# Design review: a minibinder for a DUF3861 domain-containing protein

The target is a DUF3861 domain-containing protein from Gammaproteobacteria.

Target sequence: MQSETNQVKTGKSKGFRVIIEPIDAVGEMADQRLEFEVEDRENVFATVENIKAHTELDAQSATQLAVGLRILGPMMMQQRKHPLFVNFMPHFKDFMLNLKSTVKRGLGK

Starting binder: NVSEKEVEKIIEKVPEKYRDEVYELWFKMGDEEQLERLVKLINKNKKNPEKVEEILDKALNSLDAEEALEKLEKQQ

All structures and effects on binding described here are computed predictions, and none has been measured in a laboratory.

## The loop at position 64 and the middle of helix 2

The first variant carries D64F, in a binder loop, and is predicted to improve binding. The aspartate forms a salt bridge with target K104, whereas the phenylalanine lies against target K100, K104, L107 and K109. Lysines have long hydrocarbon stems, so a patch rich in them can plausibly accommodate a ring. Elsewhere, binder E53 and N61 gain hydrogen bonds to target R41, and binder E66 pairs with target K100, so the benefit may not be purely local. This variant becomes the working design.

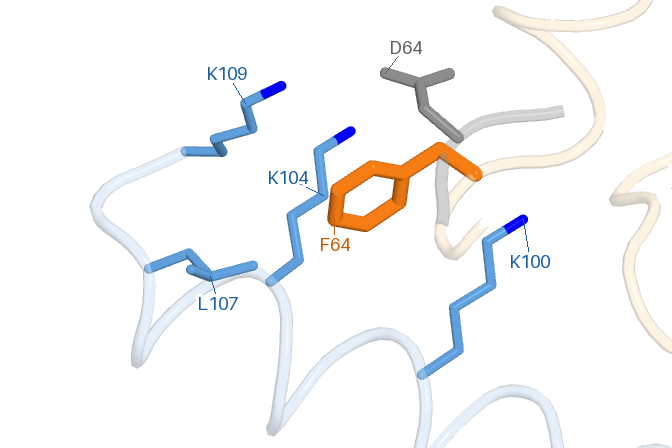
D64F beside target K100, K104, L107 and K109 (blue), with the old side chain in gray, the new one in orange and the old binder laid onto the new pose. Throughout, dashed lines are the polar contacts of just the one model drawn; a bond that most other predictions lack is treated as absent in the text.

Y23W, in helix 2, is predicted to be tolerated, with no clear gain. The tyrosine touches target M77 and R80, and of these the larger tryptophan keeps only R80. Charge pairs shift around it: binder E4 and E8 gain salt bridges to target R80 and K81 respectively, while binder D20 loses its bridge to R80. These changes may roughly cancel, and Y23 stays.

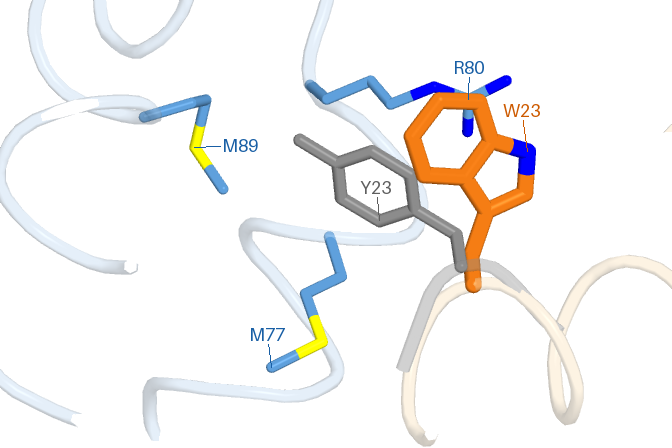
Y23W with target M77, R80 and M89.

Back in the loop, F64Y makes the design less likely to bind, by the model. The tyrosine still rests on target K104 and L107 but no longer on K100 or K109, and the salt bridges from binder E66 and E67 to those lysines also disappear. The added hydroxyl may change how the ring sits and disturb its neighbours. The working design keeps F64.

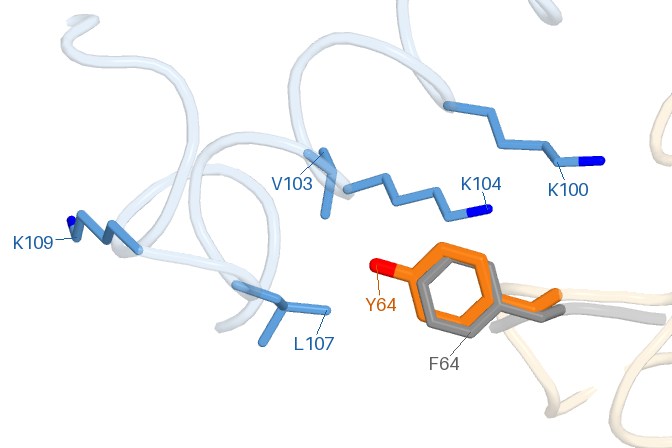
F64Y among target K100, V103, K104, L107 and K109.

At the same position, F64Q leaves predicted binding about level. Glutamine retains only the contact with target K104, and binder E67 loses its salt bridge to target K109. Because glutamine touches less of the target than tyrosine yet fares better, the extent of contact cannot explain this series. Some of the benefit of D64F may come simply from removing the aspartate. F64 is retained.

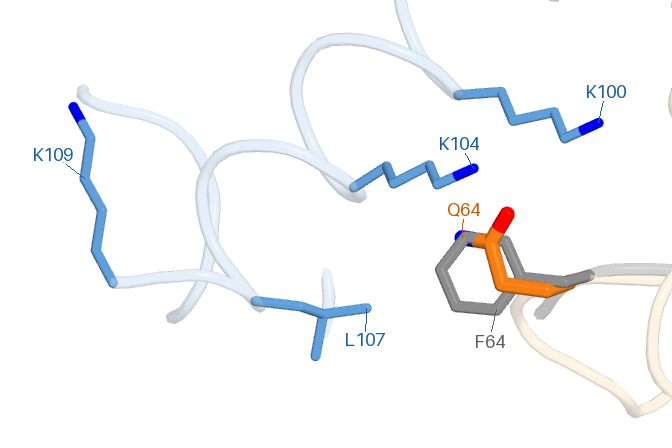
F64Q next to target K100, K104, L107 and K109.

## Helix 2 and the loops near target K100

The charge reversal E21R, in helix 2, is predicted to be tolerated. The glutamate lies against target R41 and forms a salt bridge with it, while the arginine only grazes that residue. Binder E24 picks up a bridge to R41, which may compensate, though it gives up one to target R70. The swap is not carried forward.

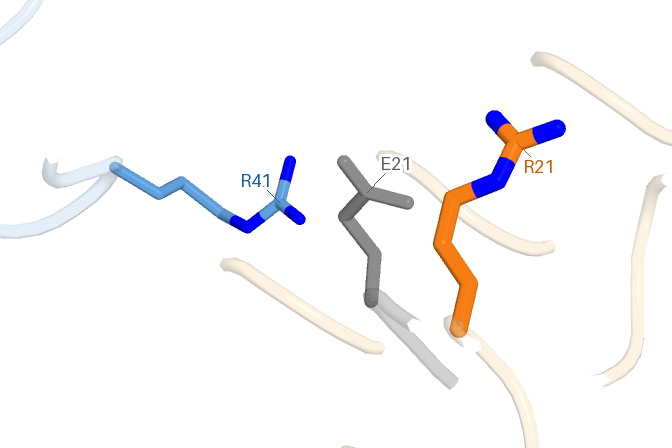
E21R and target R41.

M29E, in the loop after helix 2, is predicted to impair binding. With methionine, this position makes a backbone hydrogen bond to target K93; with glutamate, it makes a salt bridge to target K100 instead. Farther away, binder E8 stops resting against target R80 and K81. The new charge pair may be a poor exchange for a bond that helps position the loop, and M29 stays.

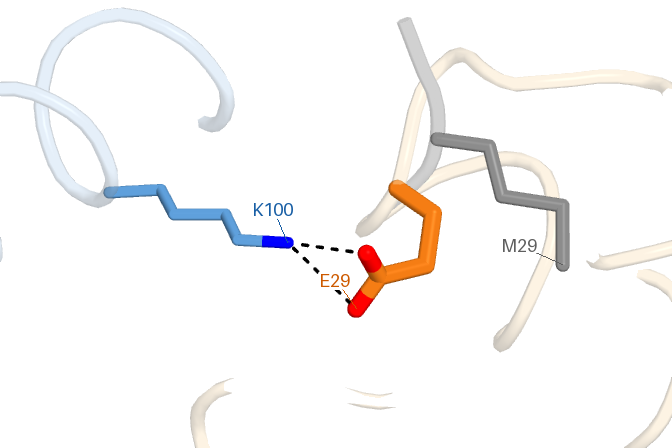
M29E with target K100.

The variant with L63F, in the loop after helix 4, is less likely to bind, by the model. The leucine sits against target N50, whereas the phenylalanine meets target K100 and V103. Binder M29 loses its backbone hydrogen bond to target K93, and target R41 loses both its close contact with binder E21 and its salt bridge with binder D57. Such scattered losses suggest that fitting the ring shifts the binder on the target. The working design keeps L63.

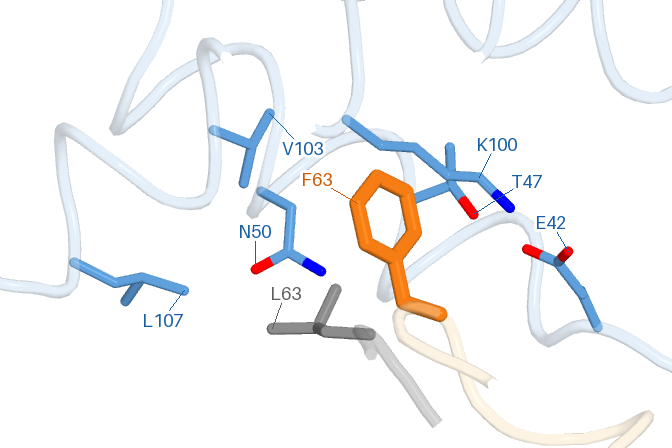
L63F with target E42, T47, N50, K100, V103 and L107.

G30E, in the loop after helix 2, is predicted to be advantageous. Glycine has no lasting contact with the target, and the glutamate reaches target K104 to form a salt bridge. A likely reading is that it restores an acidic partner to the lysine once paired with binder D64, from a position with no contact of its own to sacrifice. The gain comes despite some losses, including the hydrogen bond from binder N61 to the backbone of target R41. G30E joins D64F in the working design.

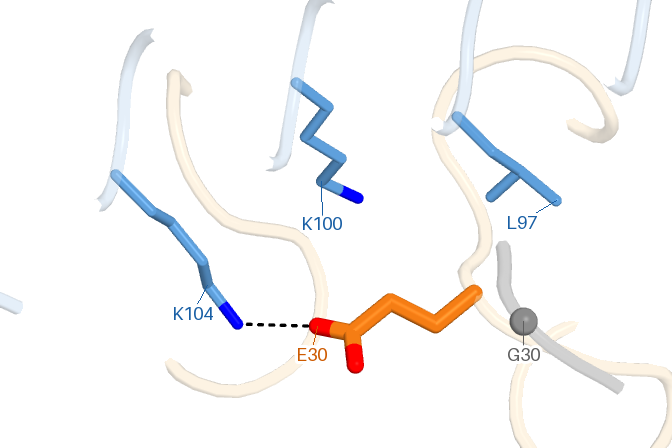
G30E near target L97, K100 and K104.

## Helix 2 against target M77 and K93

With F27M, the design is about as likely to bind as before, by the model. The phenylalanine nestles among target M77, M89, F92, K93 and M96, a largely nonpolar patch. Methionine keeps M77, F92 and K93, and binder L63 gains a contact with target V103. A flexible hydrophobic side chain apparently covers enough of the patch to stand in for the ring, but with no clear advantage, F27 remains.

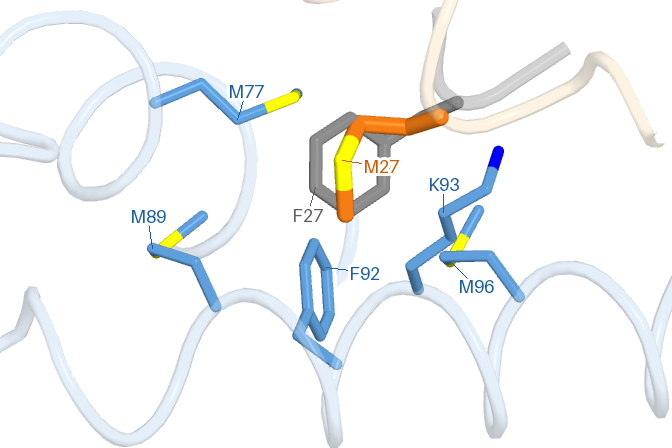
F27M against target M77, M89, F92, K93 and M96.

E24I is predicted to have little effect on binding. The glutamate has mixed surroundings: it pairs with target R70 and touches M77, but also lies near the target's acidic D40 and E42. Isoleucine keeps only the M77 contact. Removing attraction and repulsion together may leave the balance unchanged, and the working design retains E24.

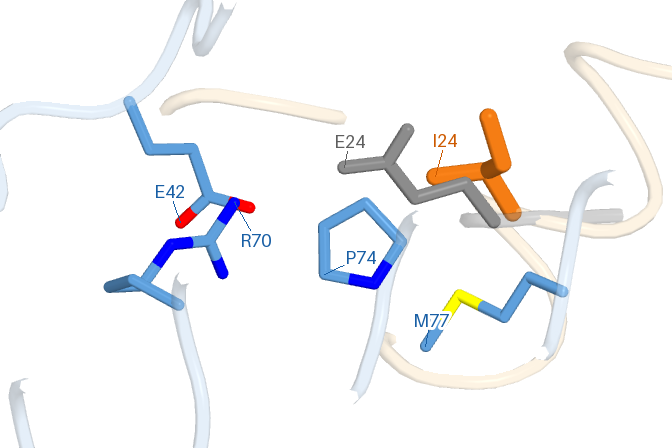
E24I with target E42, R70, P74 and M77.

The aromatic swap W26Y is predicted to be damaging. Both residues lean on target K93 and make a backbone hydrogen bond to it, so the local contacts do not explain the result. Binder E4 and Y23 both lose touch with target M89, which hints that the larger ring helps maintain the fit of the neighbouring surface. W26 is kept.

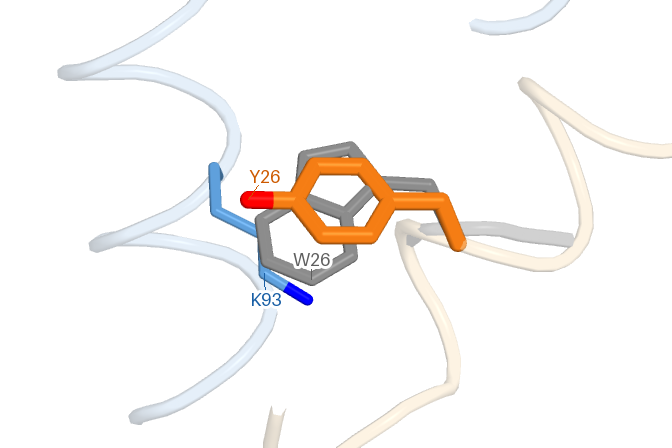
W26Y alongside target K93.

## The binder's N-terminal end

In helix 1, E4Y is predicted to impair binding. The glutamate lies along target M89 and P90, whereas the tyrosine finds no stable partner, and binder Y23 also comes away from M89. Although these target residues are nonpolar, the ring may be too bulky or rigid to follow the glutamate's path across them. E4 stays.

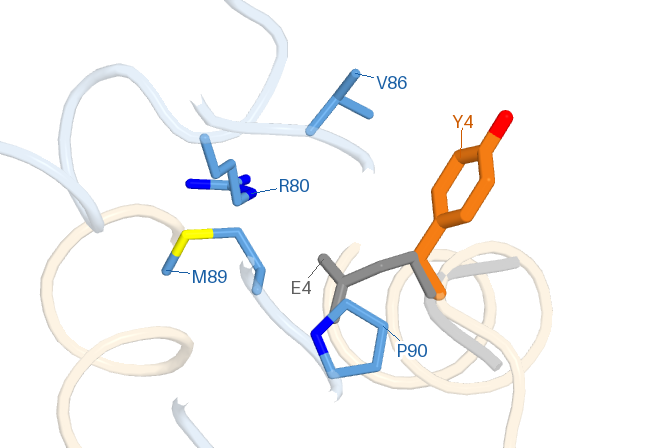
E4Y with target R80, V86, M89 and P90.

At the tip of the chain, N1G is predicted to be tolerated. The asparagine's hydrogen bond to target D94 is lost, and glycine puts nothing in its place. Chain ends are often mobile and exposed to water, which could make this bond worth little. The working design is unchanged.

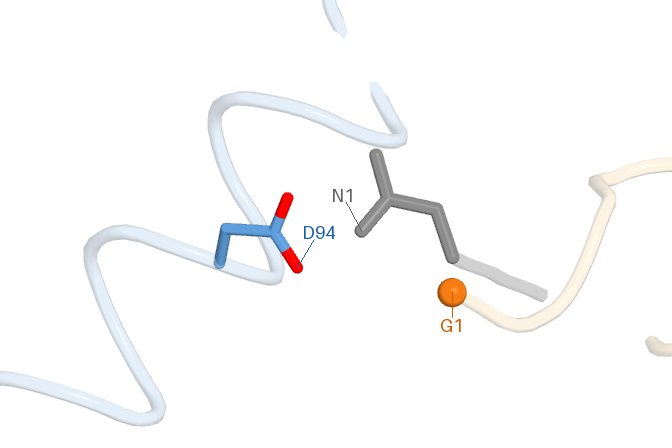
N1G and target D94.

## Helices 4 and 2

A59L, in helix 4, makes the design more likely to bind, by the model. Neither alanine nor leucine has a persistent contact with the target, so the effect appears indirect. Binder E30 now settles against target K100, and binder F64 extends to target V103. The larger side chain may fill space within the binder and help place both loops, although the contacts do not establish this. A59L is added to the working design.

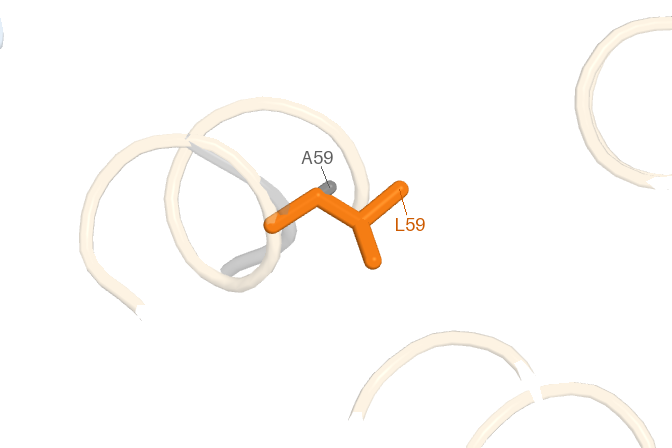
A59L in the binder, with no target residue close enough to be drawn.

In helix 2, E24M is predicted to be damaging. Methionine removes the like charge near target E42, keeps the contact with target M77 and adds one with P74, all of which looks favorable locally. However, binder F64 loses its contact with target V103. Since isoleucine is tolerated here in an earlier working design, the methionine's length or shape is a likelier cause than the loss of charge. E24 remains.

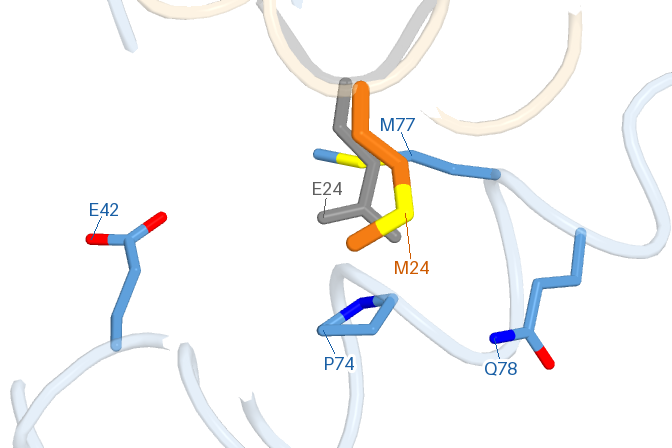
E24M among target E42, P74, M77 and Q78.

The helix 4 swap E53N leaves the design less likely to bind, by the model. The glutamate forms a salt bridge with target R41, while the shorter, neutral asparagine makes no lasting contact. Binder E30 also loses its hold on target K100, salt bridge included, and binder L63 parts from target N50. The pairing with R41 may therefore help seat the binder as a whole, and E53 is kept.

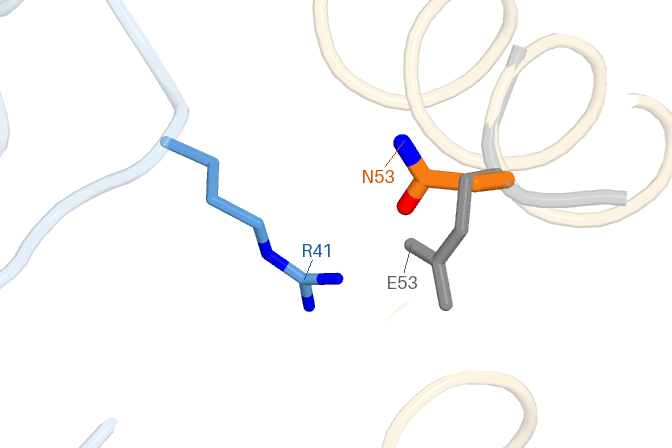
E53N with target R41.

R19Q, in helix 2, is predicted to be neutral for binding. The arginine only brushes target R80, and the glutamine has no consistent partner. Binder E53 gains a backbone hydrogen bond to target R41 without evident benefit. Position 19 appears peripheral, and the swap is not adopted.

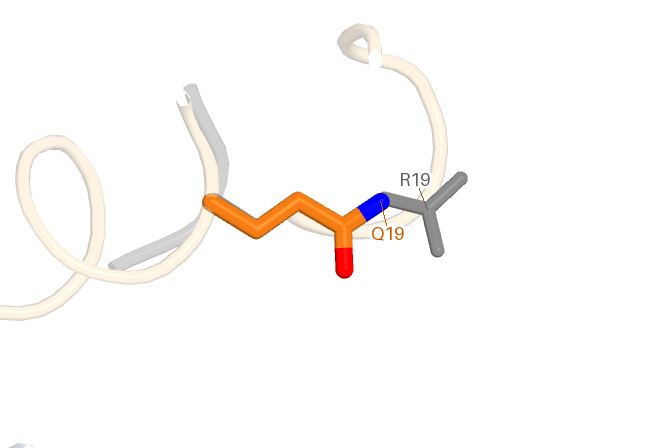
R19Q in the binder, with no target residue near enough to be shown.

## The whole interface

The best design overall combines G30E, A59L and D64F. By the model, it is far more likely to bind than the starting binder, and its interface is predicted with confidence.

Final binder: NVSEKEVEKIIEKVPEKYRDEVYELWFKMEDEEQLERLVKLINKNKKNPEKVEEILDKLLNSLFAEEALEKLEKQQ

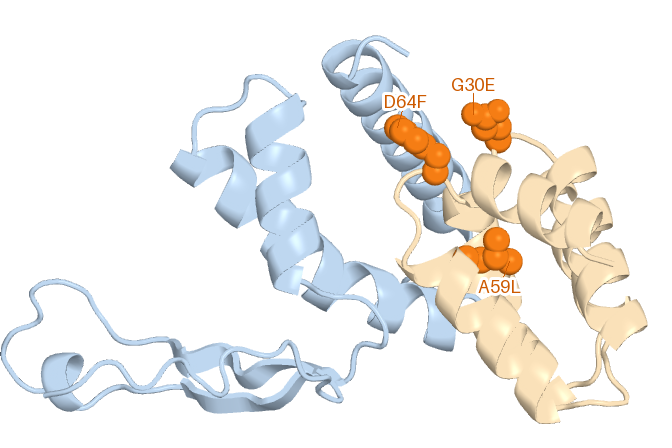
The final complex, with the target in pale blue, the binder in pale orange and the side chains changed by G30E, A59L and D64F as orange spheres.

The predictions favor a hydrophobic face on helix 2, with binder Y23, W26 and F27 covering the target surface formed by M77, M89, F92, K93 and M96. Position 27 accepts methionine and position 23 accepts tryptophan, while position 26 prefers tryptophan to tyrosine. The backbone hydrogen bonds from binder W26 and M29 to target K93 look worth preserving, as does the fit of binder E4 along target M89 and P90.

Around this centre, the predictions favor acidic side chains facing the target's basic ones, most clearly binder E30 at target K100 and K104, and binder E53 at target R41. Not every charge pair is needed, since binder E21 can be reversed at little predicted cost. At position 64, phenylalanine spreads over the target's lysine-rich patch, though glutamine does about as well. Leucine is preferred to alanine at position 59, apparently as support from behind the interface.

The choices to avoid, by these predictions, are aspartate or tyrosine at binder position 64, tyrosine at 4 or 26, methionine at 24, glutamate at 29, asparagine at 53 and phenylalanine at 63. Several of these make an appealing new contact while established ones disappear elsewhere, so a swap is best judged across the whole predicted interface.